# Tuning a nanobody against the copper chaperone CopZ

The target was CopZ from Clostridiaceae, a member of a family of small proteins that ferry copper inside bacterial cells. The site lay along its beta strands and a neighboring helix, where hydrophobic side chains sit among charged ones. The binder was a nanobody of 112 residues.

Target sequence, possibly one domain of the protein: MKVKTKLNSNLGKGIEINLKGDIEMKKKILIDGMSCGHCVNHVYEALDKIRATDIEVNLEDGNAIAEVGDITDEAIKAAIEDAGYDVLGIEEV

Starting nanobody: EVQLVESGGGLVQAGGSLRLSCVASGITISNSKLAWYRQPPGNERDWVATIKKGRTFYADSVKGRFTVSRDNAKNTLYLQMNSLEPEDTATYYCWDHNSKIWGQGTLVTVSS

Modelled complex:
């Protein structure tokens, strides 16, 4: 089991604080243009480069889910689009 | 110059419907990636829906209730909103991906 302990506290809208005191914000990013396993790796690396964590890239559903903290939607869009893929929308999960 | 003008907002009771329009100029919407966003009072702007090459995509919170469409002859993007809830209260904006232009918004208020 990967050790990431969450205390599910409602200290604010869309903000969770874990046991380390970090701001947590999970988002789902809908992505067009992923067609193969290399695409999954490229999206993963793009999100990792901007310091997103807990990254899950789902080829069949055409999305990625990640812990983004205070990373802005514009930064997420820029990272994925620079990797060659199109962001269709970003929402909190 | 690209312009997007939203209209159709207003006051509506919960359970009701509204149709928003976004009239575009300076672009041809048939070839554009366009989106609806909304900003609830005191909150950040949230993604609602995207239309790209005849395909439509929706945020989970509106899926099944909202429908995005376009009329190429009128160069107009629509958002049909059904089964409205008080939580849908927001200023609604259309967005053009290529030009990075937002409309000025239209206010939707859903009363309980």
């Amino acid at each position: 089991m990967k050790v990431k302990t969450k205390l599910n506290s409602n200290l604010g809208k869309g903000i969770e604080i874990n046991l380390k005191g970090d701001i947590e914000m999970k988002k789902k990013i809908l992505i067009d243009g992923m067609s193969c396993g290399h695409c999954v790796n490229h999206v993963y690396e793009a999100l990792d480069k901007i310091r997103a964590t807990d990254i899950e890239v789902n080829l069949e559903d055409g999305n990625a889910i990640a812990e983004v903290g205070d990373i802005t939607d514009e930064a997420i869009k820029a990272a994925i689009e620079d990797a060659g893929y199109d962001v269709l929308g970003i929402e909190e999960v | 110059e690209v312009q997007l003008v939203e209209s159709g907002g207003g006051l509506v009771q919960a359970g009701g419907s509204l149709r928003l329009s976004c009239v575009a100029s300076g672009i041809t919407i048939s070839n554009s990636k366009l989106a609806w966003y909304r900003q609830p009072p005191g909150n950040e702007r949230d993604w609602v829906a995207t239309i790209k090459k005849g395909r439509t995509f929706y945020a989970d919170s509106v899926k099944g209730r909202f429908t995005v469409s376009r009329d190429n002859a009128k160069n107009t993007l629509y958002l049909q909103m059904n089964s409205l809830e008080p939580e849908d209260t927001a200023t609604y904006y259309c967005w053009d991906h290529n030009s990075k232009i937002w409309g000025q918004g239209t206010l939707v208020t859903v009363s309980s």

All structures and binding effects here were computed, not measured, and may be mistaken. Residues are numbered sequentially along each chain, without an antibody numbering scheme. Every swap was made in the binder, and each trial was built on and compared with the working design, the best one so far.

## CDR1, CDR2 and the target's strands

Trial 1 changed lysine 53 to glycine, and predicted binding stayed about the same. Neither residue made steady contact with the target, which probably explains why a long, charged side chain could go unmissed. The swap was not kept.

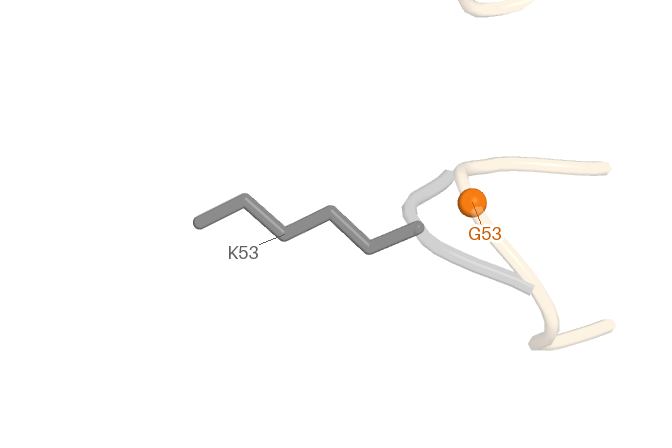
Lysine 53 to glycine, with the old side chain gray and the new residue orange; target residues, blue in these close-ups, are too distant to appear. Here and below, any dashes link polar atoms that lie close in one sampled model; the text counts only contacts that most of the models share.

In trial 2, swapping phenylalanine 57 to isoleucine gave a design predicted to bind worse. The phenylalanine had rested against the target's Leu88. Isoleucine touched both Leu88 and Leu30, and the binder's Lys33 also reached Leu88. Touching more residues did not help, perhaps because a flat ring fitted this surface better than a branched chain.

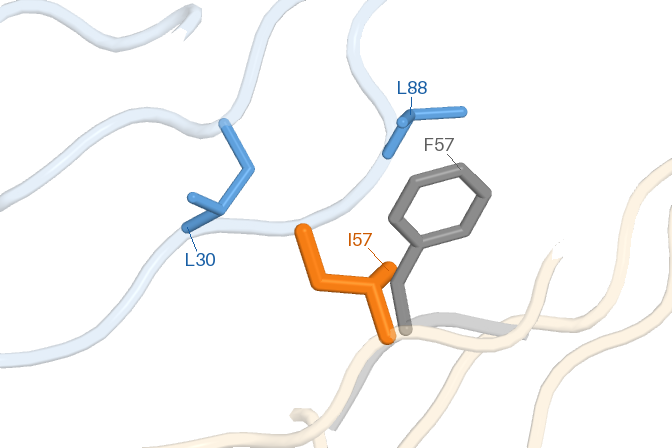
Phenylalanine 57 to isoleucine, with the target's Leu30 and Leu88.

Trial 3 combined lysine 33 to isoleucine with arginine 55 to phenylalanine, and was predicted to bind far worse. Lys33, in CDR1, had formed a salt bridge with the target's Asp86 and a hydrogen bond to the backbone of its Val87. Arg55 had paired with the target's Asp32. Hydrophobic side chains can supply none of these bonds, but the variant could not be placed reliably on the target, so its contacts were unknown.

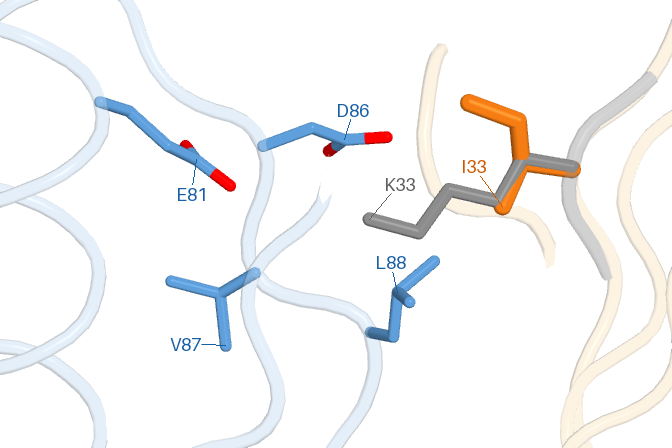
Lysine 33 to isoleucine, overlaid on the earlier design's pose, with the target's Glu81, Asp86, Val87 and Leu88.

Trial 4 changed only arginine 55 to tyrosine. This design was predicted to bind far worse. The salt bridge to the target's Asp32 vanished and tyrosine found no lasting partner, suggesting that the positive charge mattered here.

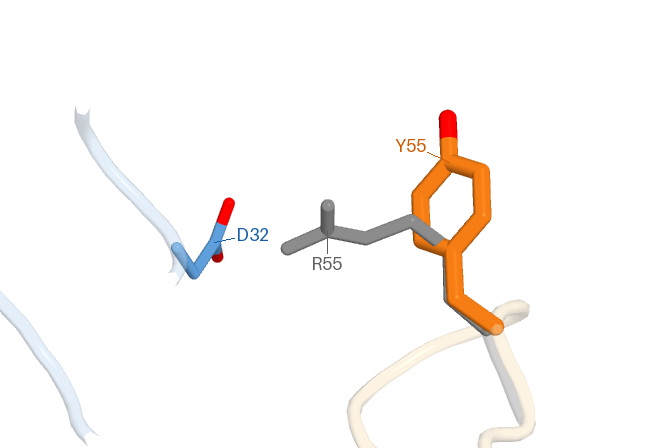
Arginine 55 to tyrosine, with the target's Asp32.

Trial 5 paired lysine 53 to glycine with tyrosine 58 to phenylalanine, and was predicted to bind better. Position 53 stayed clear of the target, while either ring at 58 only grazed the target's Glu91, so the contacts did not explain the gain. Glycine alone had made no difference, but the phenylalanine might still have depended on it. Both swaps entered the working design.

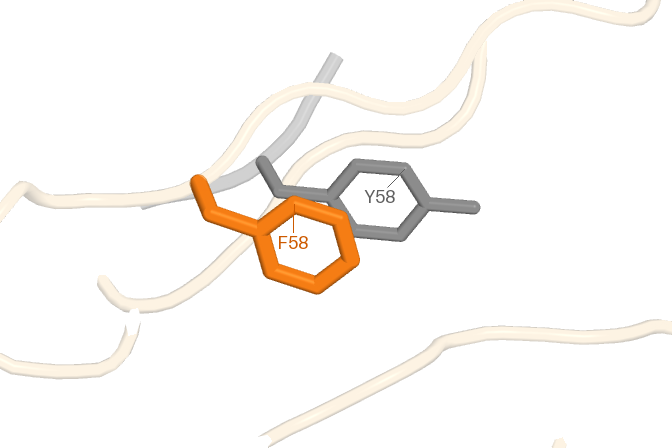
Tyrosine 58 to phenylalanine, with no target residue near enough to draw.

With arginine 55 to glutamine, trial 6 was predicted to bind worse. Glutamine is flexible and can donate hydrogen bonds, but it is shorter than arginine and uncharged. It held no steady contact in place of the bridge to the target's Asp32, so polarity alone seemed insufficient.

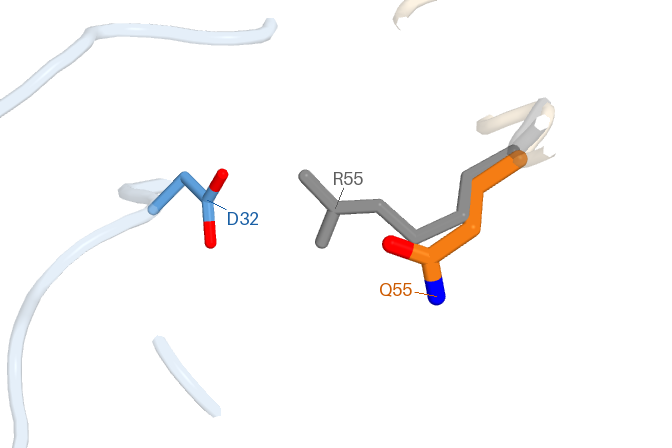
Arginine 55 to glutamine, with the target's Asp32.

Trial 7 made the swaps phenylalanine 57 to isoleucine and phenylalanine 58 to histidine, and the prediction was for far worse binding. Ile57 again lay against the target's Leu30 and Leu88, and the binder's Arg55 now touched Leu88 too. His58 lost the faint contact with the target's Glu91. Isoleucine had already been unfavorable alone, and histidine may have added to the cost.

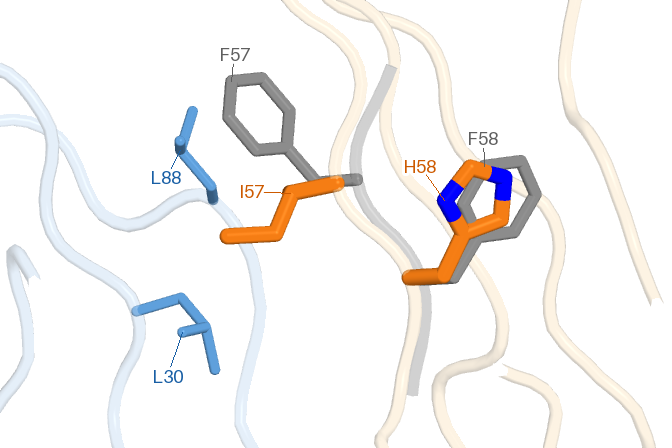
Phenylalanine 57 to isoleucine and phenylalanine 58 to histidine, with the target's Leu30 and Leu88.

After threonine 50 to tryptophan in trial 8, the nanobody was predicted to bind far worse. The small threonine had nestled against the target's Leu88 and hydrogen-bonded to its backbone. No trustworthy pose emerged for the variant. Tryptophan lacks that hydroxyl and was probably too bulky for a spot so close to the strand.

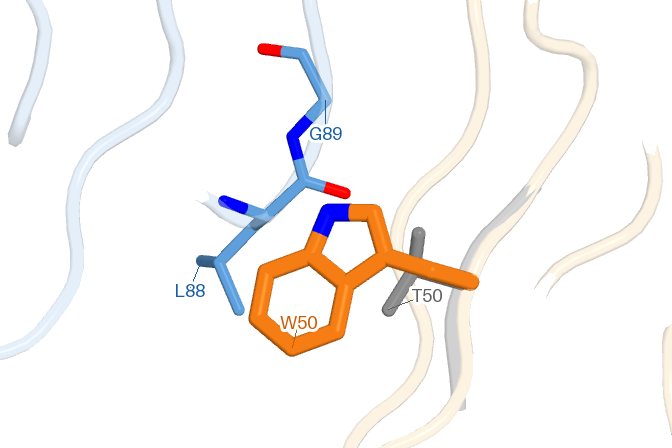
Threonine 50 to tryptophan, overlaid on the earlier design's pose, with the target's Leu88 and Gly89.

Trial 9 joined lysine 52 to alanine with phenylalanine 57 to tyrosine, a pair predicted to bind far worse. Lys52 had bridged the target's Asp32 and Asp86, whereas alanine merely brushed its Leu88. Tyr57 contacted the target's Leu30 and Leu88. The binder's Arg55 also lost the target's Asp32, and its Lys33 lost the backbone bond to Val87. A new salt bridge from binder Lys100 to target Glu81 apparently could not offset this unraveling, though neither swap was tested alone.

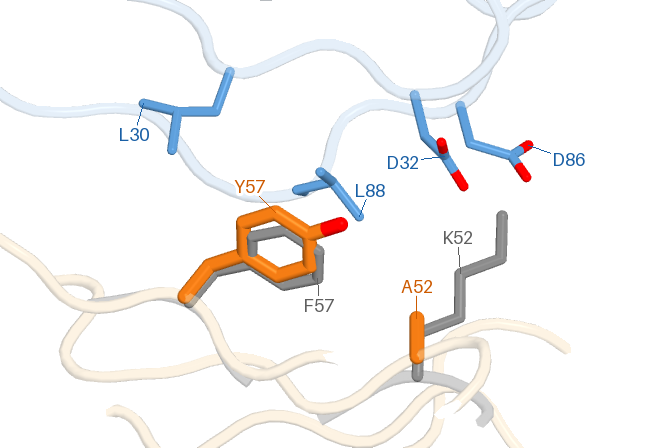
Lysine 52 to alanine and phenylalanine 57 to tyrosine, with the target's Leu30, Asp32, Asp86 and Leu88.

Far worse binding was the prediction for arginine 55 to histidine with phenylalanine 58 to arginine, in trial 10. Histidine, short and mostly neutral, did not keep the bridge to the target's Asp32. Arg58 only skimmed the target's Glu91 despite their opposite charges, and the binder's Trp47 lost its contact with that glutamate. The result fitted the other replacements of Arg55, although Arg58 may have contributed.

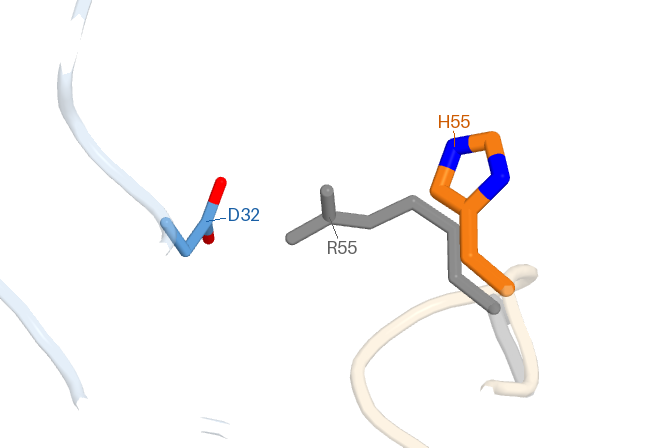
Arginine 55 to histidine, with the target's Asp32.

## CDR3, the target's helix and the CDR2 rim

Trial 11 changed lysine 52 to phenylalanine and, in CDR3, tryptophan 95 to aspartate. The variant was predicted to bind worse. Phe52 traded the salt bridges with the target's Asp32 and Asp86 for packing against Leu88, while neither residue at 95 held a steady contact. Binder Lys33 stopped packing against target Asp86, and binder Tyr37 lost its hydrogen bond to target Lys77. The missing lysine was a plausible cause, but removing a large tryptophan could also have disturbed the nanobody.

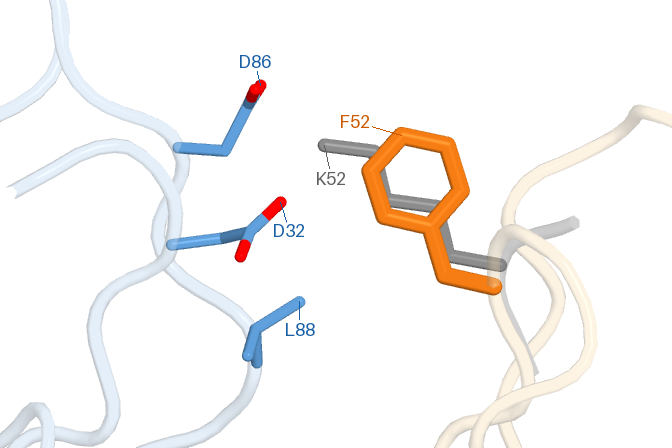
Lysine 52 to phenylalanine, with the target's Asp32, Asp86 and Leu88.

Histidine 97 to aspartate, in trial 12, was predicted to bind better. The histidine had hardly reached the target's Glu81, whereas aspartate formed a salt bridge with Lys77 on the same helix. There were apparent costs: Asp97 sat near the negative Glu81, the binder's Lys33 and Lys100 came near the positive Lys77, and its Tyr37 lost the hydrogen bond to that lysine. The new bridge seemed to outweigh them, and Asp97 joined the working design.

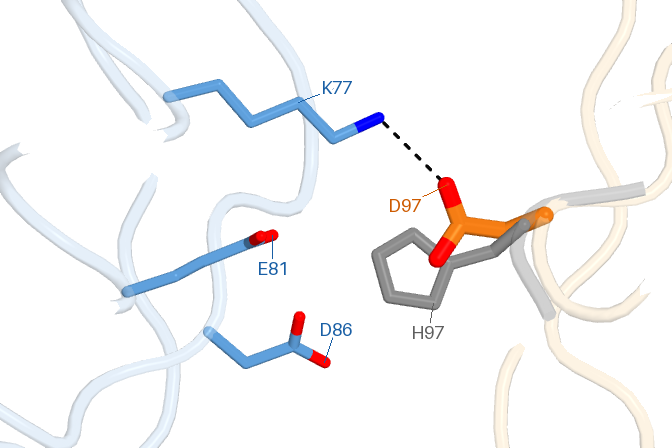
Histidine 97 to aspartate, with the target's Lys77, Glu81 and Asp86.

Trial 13 reverted phenylalanine 58 to tyrosine, with no appreciable change in predicted binding. Either ring made only glancing contact with the target's Glu91. This cautioned against crediting phenylalanine alone for the gain in trial 5. Phe58 stayed.

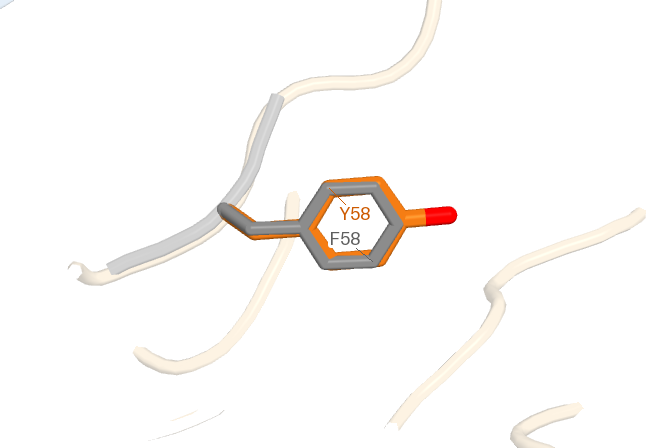
Phenylalanine 58 to tyrosine, with no target residue within drawing range.

Trial 14 swapped glycine 54 to aspartate and was predicted to bind about as well as the working design. Neither residue engaged the target steadily, so the added charge presumably had little to attract or repel. Gly54 was retained.

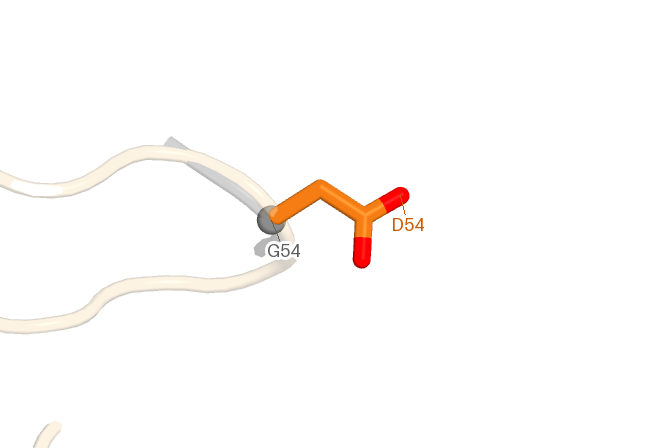
Glycine 54 to aspartate, with no target residue close enough to show.

In trial 15, phenylalanine 57 to leucine came with tryptophan 95 to aspartate, and the design was predicted to bind worse. Like the other replacements at 57, leucine added the target's Leu30 to the contact with Leu88. Asp95 lost the tryptophan's light touch on the target's Lys77, and the binder's Lys100 no longer lay near that like charge. Either lost aromatic ring could have been responsible.

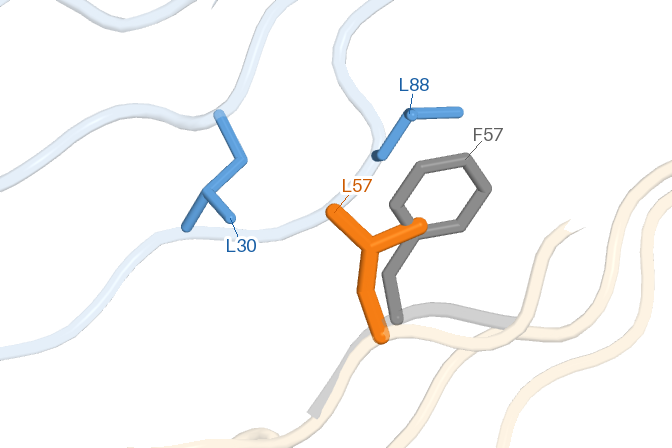
Phenylalanine 57 to leucine, with the target's Leu30 and Leu88.

Trial 16 combined glycine 54 to aspartate with phenylalanine 58 to tyrosine, leaving predicted binding essentially unchanged, as each had separately. Asp54 had no steady partner and Tyr58 grazed the target's Glu91. A salt bridge appeared between binder Lys33 and target Glu81 without evident benefit, and the swaps were not adopted.

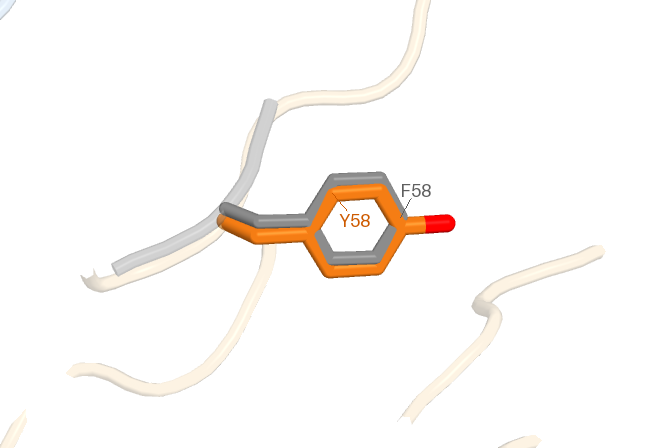
Phenylalanine 58 to tyrosine, made alongside the swap at 54, with no target residue near enough to appear.

## The whole interface

The best design was that of trial 12, carrying lysine 53 to glycine, tyrosine 58 to phenylalanine and histidine 97 to aspartate. It was predicted to bind better than the starting nanobody, with a confidently modelled interface.

Final sequence: EVQLVESGGGLVQAGGSLRLSCVASGITISNSKLAWYRQPPGNERDWVATIKGGRTFFADSVKGRFTVSRDNAKNTLYLQMNSLEPEDTATYYCWDDNSKIWGQGTLVTVSS

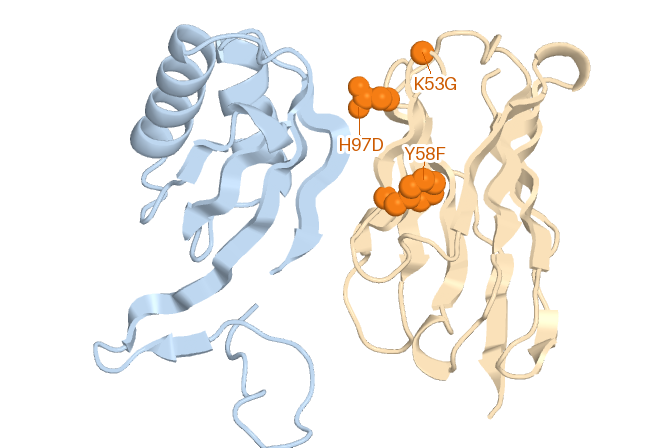
The final complex, with the target pale blue, the binder pale orange and the side chains that differ from the start as orange spheres.

The predictions favored positive binder side chains facing the target's Asp32 and Asp86. Arg55 had the clearest support, while Lys33 and Lys52 were replaced only alongside other swaps. Against the target's Leu88, they favored a small hydrogen-bonding residue at binder position 50 and phenylalanine at 57. Facing the target's Lys77, they favored aspartate at 97.

The binder's framework also took part, though these residues were never varied. Trp47 covered the target's Leu30, Leu88, Gly89 and Glu91, while binder Asp60 and Asp46 paired with target Lys28 and Lys13, respectively. Binder positions 53 and 54 tolerated the swaps tried, and 58 accepted phenylalanine or tyrosine.

The predictions argued against neutralizing the binder's positive cluster, adding bulk at 50, or giving up Phe57 simply to touch more of the target. Variants with aspartate at 95, or histidine or arginine at 58, were also disfavored, though those swaps were never isolated.